Q: The target is subunit F of the A-type ATP synthase from Methanomicrobia: MSSMKMAVIGDSDTVSGFRLGGVTRSYVVKVADPIDGVLKELIADEMVGVIAVTERLADANRSAIDEANKNKKGVTPILVEIPDKSGPIAREVDPLKALIKSAIGVEI

The starting design is an 80-residue minibinder: NEKKKKKKLEKKIEKKMEEIEELMEEAGPDFKYFRKFYFDLAAGAAEADEMTPEELEVLLDALDVLENLLEAKIEAQKQQ

Where do they meet?

A: The binder's second and third helices lie across a largely hydrophobic surface, including target strand residues V50, V80 and I82, helical F18, and loop residues M4, V75 and P83. All structures and outcomes here are computed rather than measured, and real binding may differ.

Q: Binder E54 rests against target M4, and binder E57 hydrogen-bonds to the backbone of target S2. How do E54H and E57R look for binding?

A: Poor; predicted binding deteriorates sharply. No reliable pose emerges, so contacts cannot explain why. The starting design remains the incumbent, the best so far and the base for the next variant.

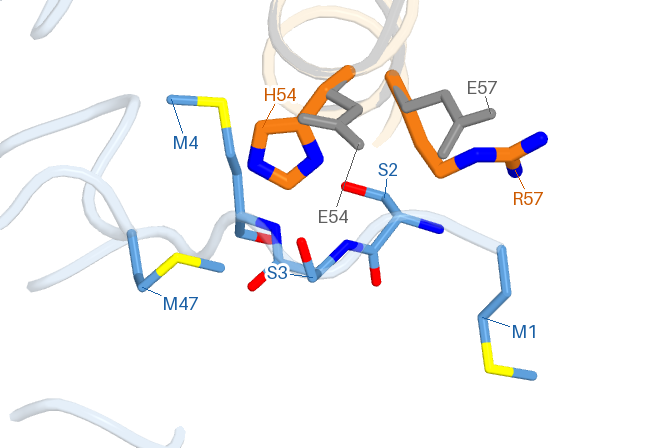
E54H and E57R overlaid on the earlier pose near target S2 and M4, with old side chains gray, new ones orange and target residues blue. Throughout, dashed lines are the polar contacts of just the one model drawn; a bond that most other predictions lack is treated as absent in the text.

Q: Binder F37 nestles among target M6, F18, V80 and I82, while binder E47 touches target V75. What do F37D and E47H predict for engagement?

A: Probably far weaker engagement, with no dependable pose. Burying a charge in that oily patch is a plausible cause, though F37D is not isolated.

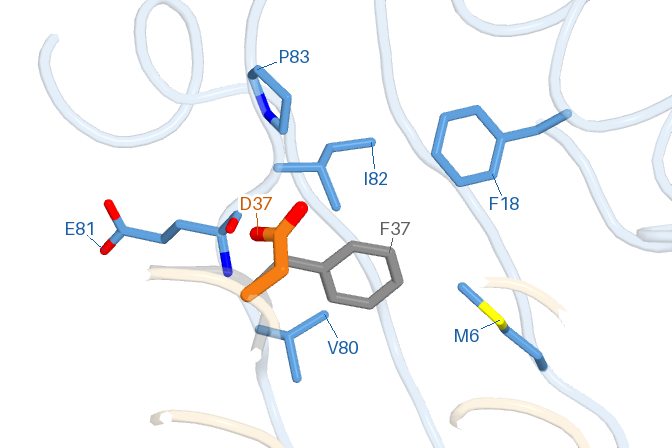
F37D overlaid on the earlier pose among target M6, F18, V80 and I82.

Q: Besides F37 in that patch, binder Y33 touches target P83, binder M51 meets target V75, and binder K73 grazes target I104. True or false: Y33K, F37V, M51L and K73M would cost binding.

A: True, much of the predicted binding is lost, and the binder's placement is uncertain. Valine may be too small for the patch, but any of the changes could contribute.

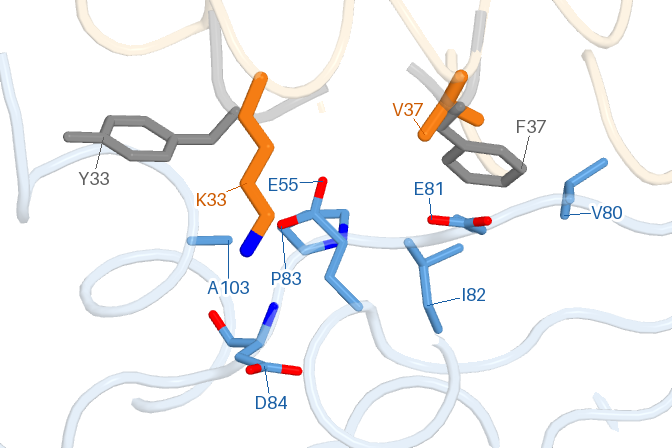
F37V and Y33K overlaid on the earlier pose near target V80, I82 and P83.

Q: Consider F34V and M51W, where the old residues touch target P83 and V75 respectively. Do they raise, lower or preserve binding?

A: They lower it greatly in the prediction, leaving no trustworthy pose. Either a lost ring on helix 2 or extra bulk in the binder's loop could be responsible.

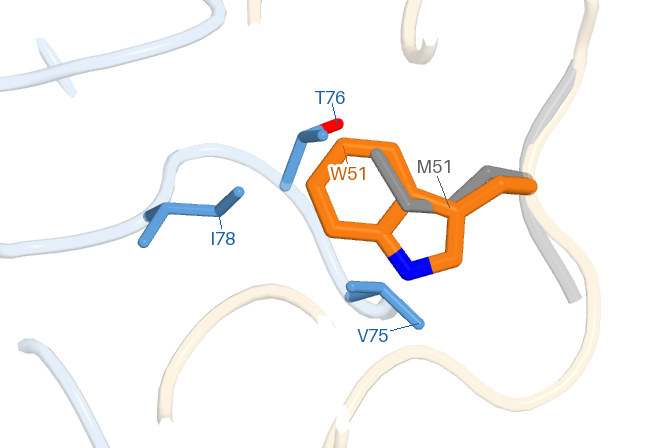
M51W overlaid on the earlier pose beside target V75, T76 and I78.

Q: How do Y33K and F37W look, replacing the tyrosine on target P83 and the phenylalanine in the hydrophobic patch?

A: Promising: predicted binding improves, and this variant becomes the incumbent. Binder K33 still touches target P83, while W37 covers target F18, V80, I82 and P83, though not M6. The pose shifts, and binder L69 leaves target F18. Since Y33K also appears in the much poorer valine variant, the broad indole ring is the likelier help, though that is unproven.

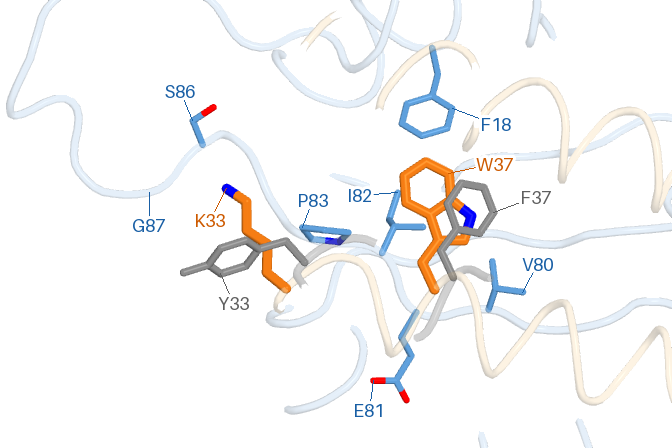
F37W and Y33K against target F18, V80, I82 and P83.

Q: Binder K33 now lies on target P83, and binder K73 has no stable partner. Predict the consequence of K33D with K73A.

A: Probably far weaker engagement. In a shifted pose, A73 makes no lasting contact, and D33 keeps target P83 but sits near target E55. Repulsion between the acids may contribute in this arrangement.

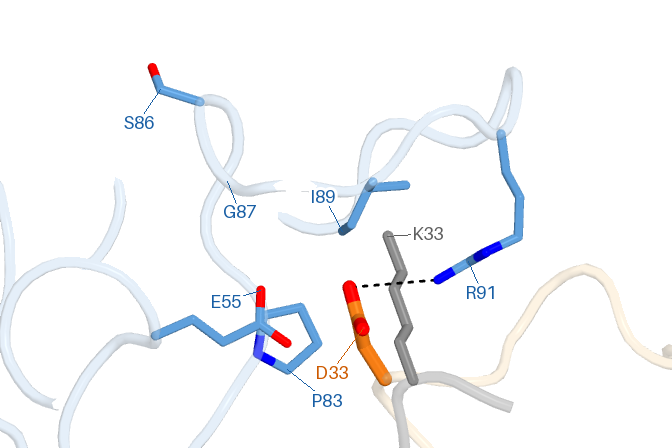
K33D near target E55, P83 and R91.

Q: Binder F34 leans on target P83, while binder A72 has no regular contact. True or false: F34L with A72I would cost binding.

A: True, predicted binding falls steeply, with no reliable pose. The ring at binder position 34 may help seat helix 2, but both of its replacements so far come with another change.

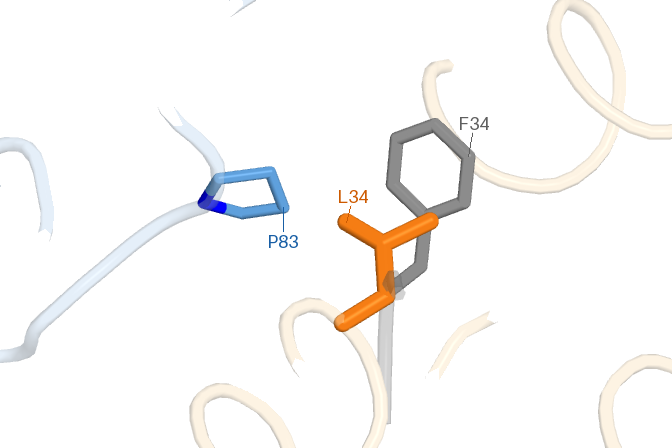
F34L beside target P83.

Q: Consider K33D, E47K, E57D and L69F. The old residues touch target P83, V75, M1 (faintly) and I104, respectively. Is binding raised, lowered or preserved?

A: Raised, by the prediction, and all four changes pass into the new incumbent. The pose shifts: binder D33 keeps target P83 and forms a salt bridge with target R91, while binder F69 reaches target F18. Binder K47 and E50 touch target V75, D57 has no stable partner, and binder F34 largely leaves target P83.

The salt bridge and aromatic packing are both plausible gains. K33D also appears in a much poorer variant, so its value seems to depend on the accompanying changes and the pose.

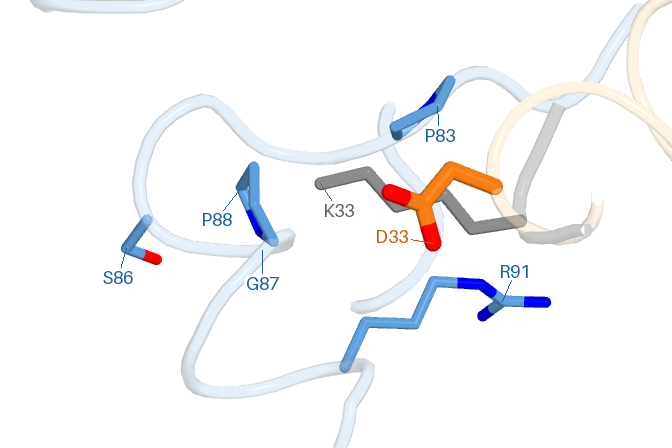
K33D with target P83, P88 and R91.

Q: How do E54D and K73A look, with binder E54 on target M4 and binder K73 still unpartnered?

A: Unremarkable, with predicted binding about unchanged, so the incumbent stays. D54 keeps target M4 and adds a backbone hydrogen bond to target S2, and A73 meets target I100. Against that, binder D33 nears target E55, and binder W37 loses a backbone hydrogen bond to target E81. The gains and losses may cancel.

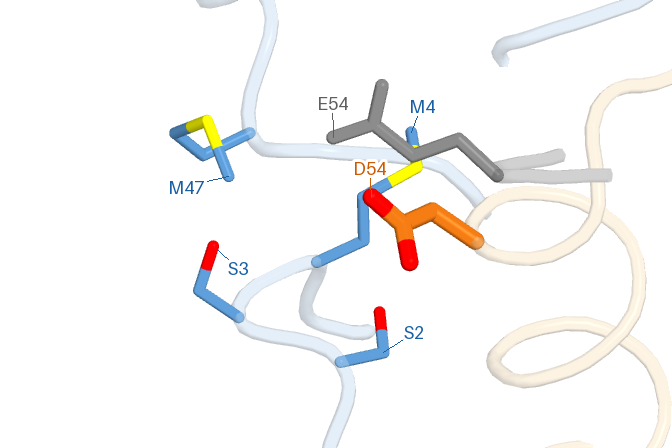
E54D beside target S2, S3 and M4.

Q: Binder V58 sits against target M4, K5 and G49, and binder F69 against target F18. Binder F34 and L59 only brush target P83 and I78. Predict the consequence of F34P, V58L, L59E and F69Q.

A: Probably far weaker engagement, without a credible pose. Proline could disrupt helix 2, and two hydrophobic side chains on helix 3 turn polar, but the effects cannot be separated.

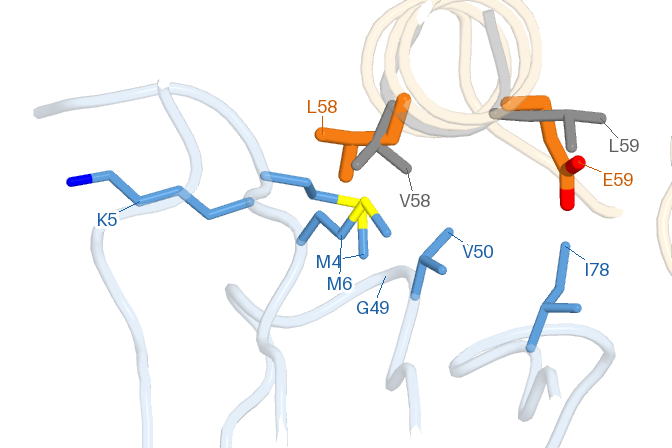
V58L and L59E overlaid on the earlier pose near target M4, K5, G49 and I78.

Q: True or false: D33L and V58W, replacing the partner of target R91 and the valine on target M4, K5 and G49, would cost binding.

A: True, modelled binding declines. L33 retains target P83 but cannot form the salt bridge. W58 meets target K5, M47 and G49, and the pose shifts, taking binder E54 and E55 off target M4. The missing charge or the added bulk could explain it.

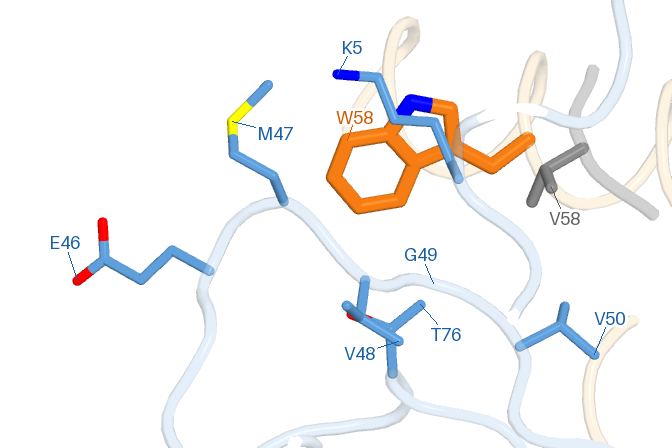
V58W against target K5, M47 and G49.

Q: Consider D33Y and D40T. Binder D33 pairs with target R91, while binder D40 touches target V80 and hydrogen-bonds to the backbone of target E81. Does binding rise, fall or hold?

A: It is predicted to fall. In a shifted pose, Y33 and T40 keep target P83 and V80, but the R91 bridge goes, as do the bonds from binder positions 37 and 40 to target E81. Binder K36 gains a salt bridge with target E81 yet approaches the like-charged target R62. Packing apparently cannot replace the lost polar contacts.

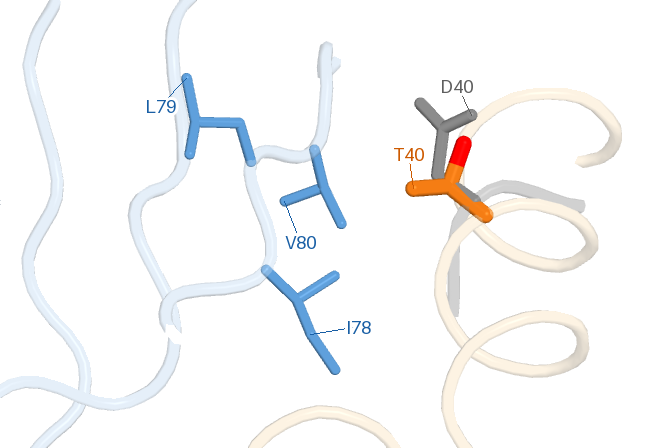
D40T near target I78, L79 and V80, with the old binder overlaid on the new pose.

Q: Binder W37 and D40 hold the target strand around V80 and E81, while binder M51 and E54 touch target V75 and M4. How do W37R, D40F, M51F and E54L look?

A: Poor; expected binding deteriorates badly, and no convincing pose remains. Arginine would bring charge to the hydrophobic patch, and phenylalanine cannot make aspartate's hydrogen bond, so both are suspects.

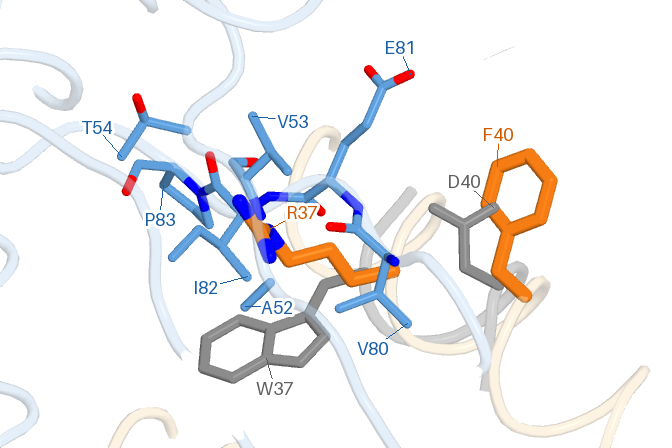
W37R and D40F overlaid on the earlier pose near target V80, E81 and I82.

Q: Binder E55 touches target M4 and hydrogen-bonds to target T76. Binder V65 and F69 both meet target F18, and binder K73 is free. What do E55D, V65A, F69P and K73R predict?

A: Probably far weaker engagement. The pose shifts, and D55 touches target T76 without the hydrogen bond. A65 only skims target F18, while P69 and R73 find no lasting partner. Shorter side chains and a helical proline likely loosen helix 3's hold.

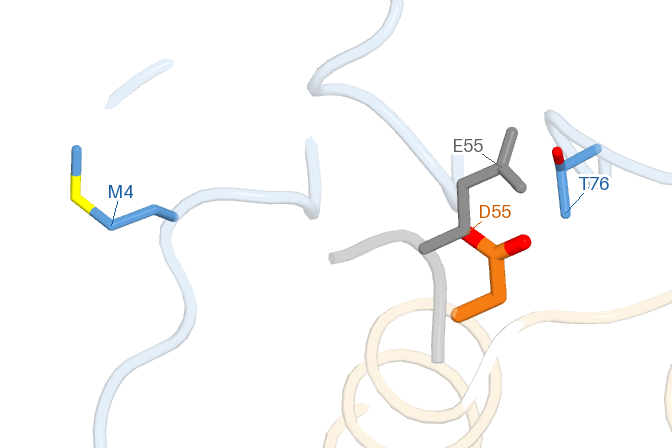
E55D beside target M4 and T76.

Q: True or false: D33V and F69L, replacing the acid paired with target R91 and the ring on target F18, would cost binding.

A: True, some predicted binding is lost. V33 touches target E55, I82 and P83, and L69 still reaches target F18, but the salt bridge and binder W37's backbone bond disappear. This again suggests that the charge pair matters, although the lost ring may too.

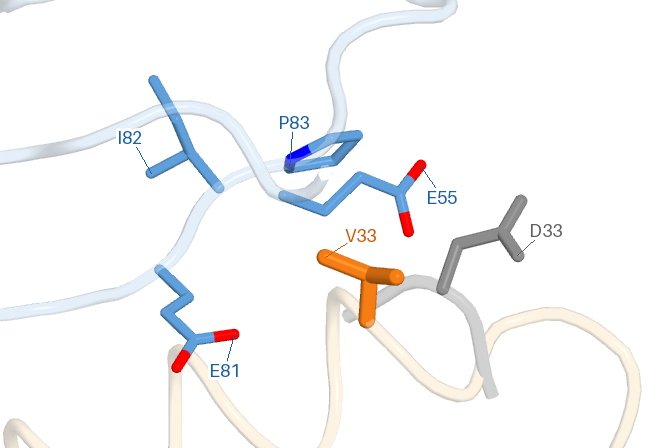
D33V near target E55, I82 and P83, with the old binder overlaid on the new pose.

Q: Consider A62P and K73I, where binder A62 rests on target V50 and binder K73 has no stable contact. Do they raise, lower or preserve binding?

A: They are expected to lower it greatly. P62 still touches target V50 and I73 stays unpartnered, but the pose shifts: binder E54 and E55 leave target M4, and binder V65 leaves target F18. Proline lacks the backbone NH that a helix relies on, so it probably distorts helix 3.

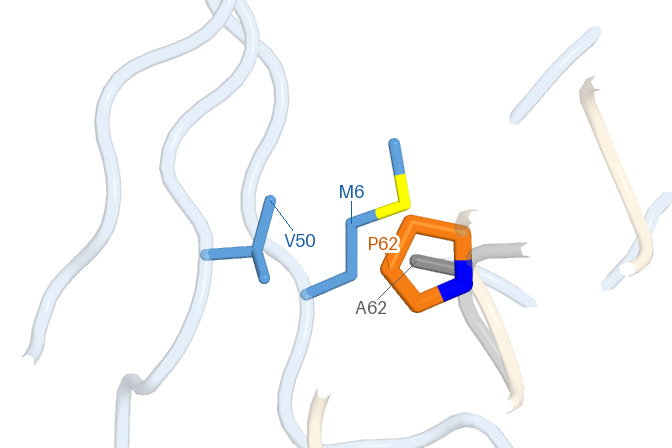
A62P beside target M6 and V50.

Q: Which design comes out best overall?

A: The incumbent carrying Y33D, F37W, E47K, E57D and L69F relative to the start. Its predicted binding is far better than the starting design's, and its interface is modelled with confidence.

Its sequence is: NEKKKKKKLEKKIEKKMEEIEELMEEAGPDFKDFRKWYFDLAAGAAKADEMTPEELDVLLDALDVLENFLEAKIEAQKQQ

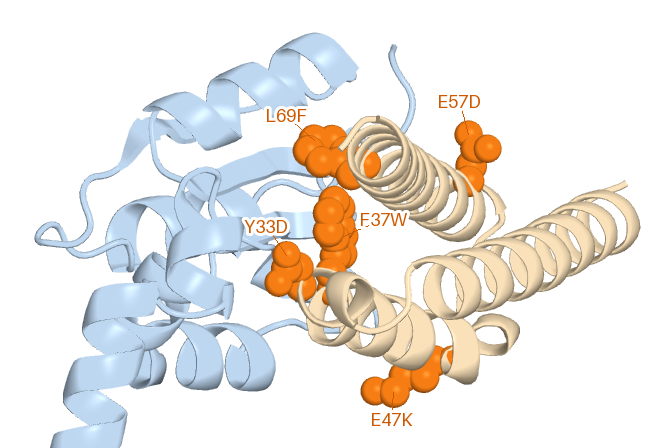
The final complex, with the target pale blue, the binder pale orange and side chains that differ from the start as orange spheres.

Q: What does this target want from a binder?

A: Since the changes come in groups, each preference is an inference. On binder helix 2, the predictions favor a large aromatic at 37, best tryptophan, over target F18, V80, I82 and P83. They also favor aspartate at 40 for the backbone of target E81, and aspartate at 33, provided the pose lets it reach target R91.

On binder helix 3, they favor glutamate at 55 for target T76, compact valine at 58 and alanine at 62 near target G49 and V50, and valine at 65 with phenylalanine at 69 on target F18. They disfavor small or charged residues at binder position 37, bulk at 58, prolines within either helix, and giving up the polar contacts at 33 and 40 for packing alone.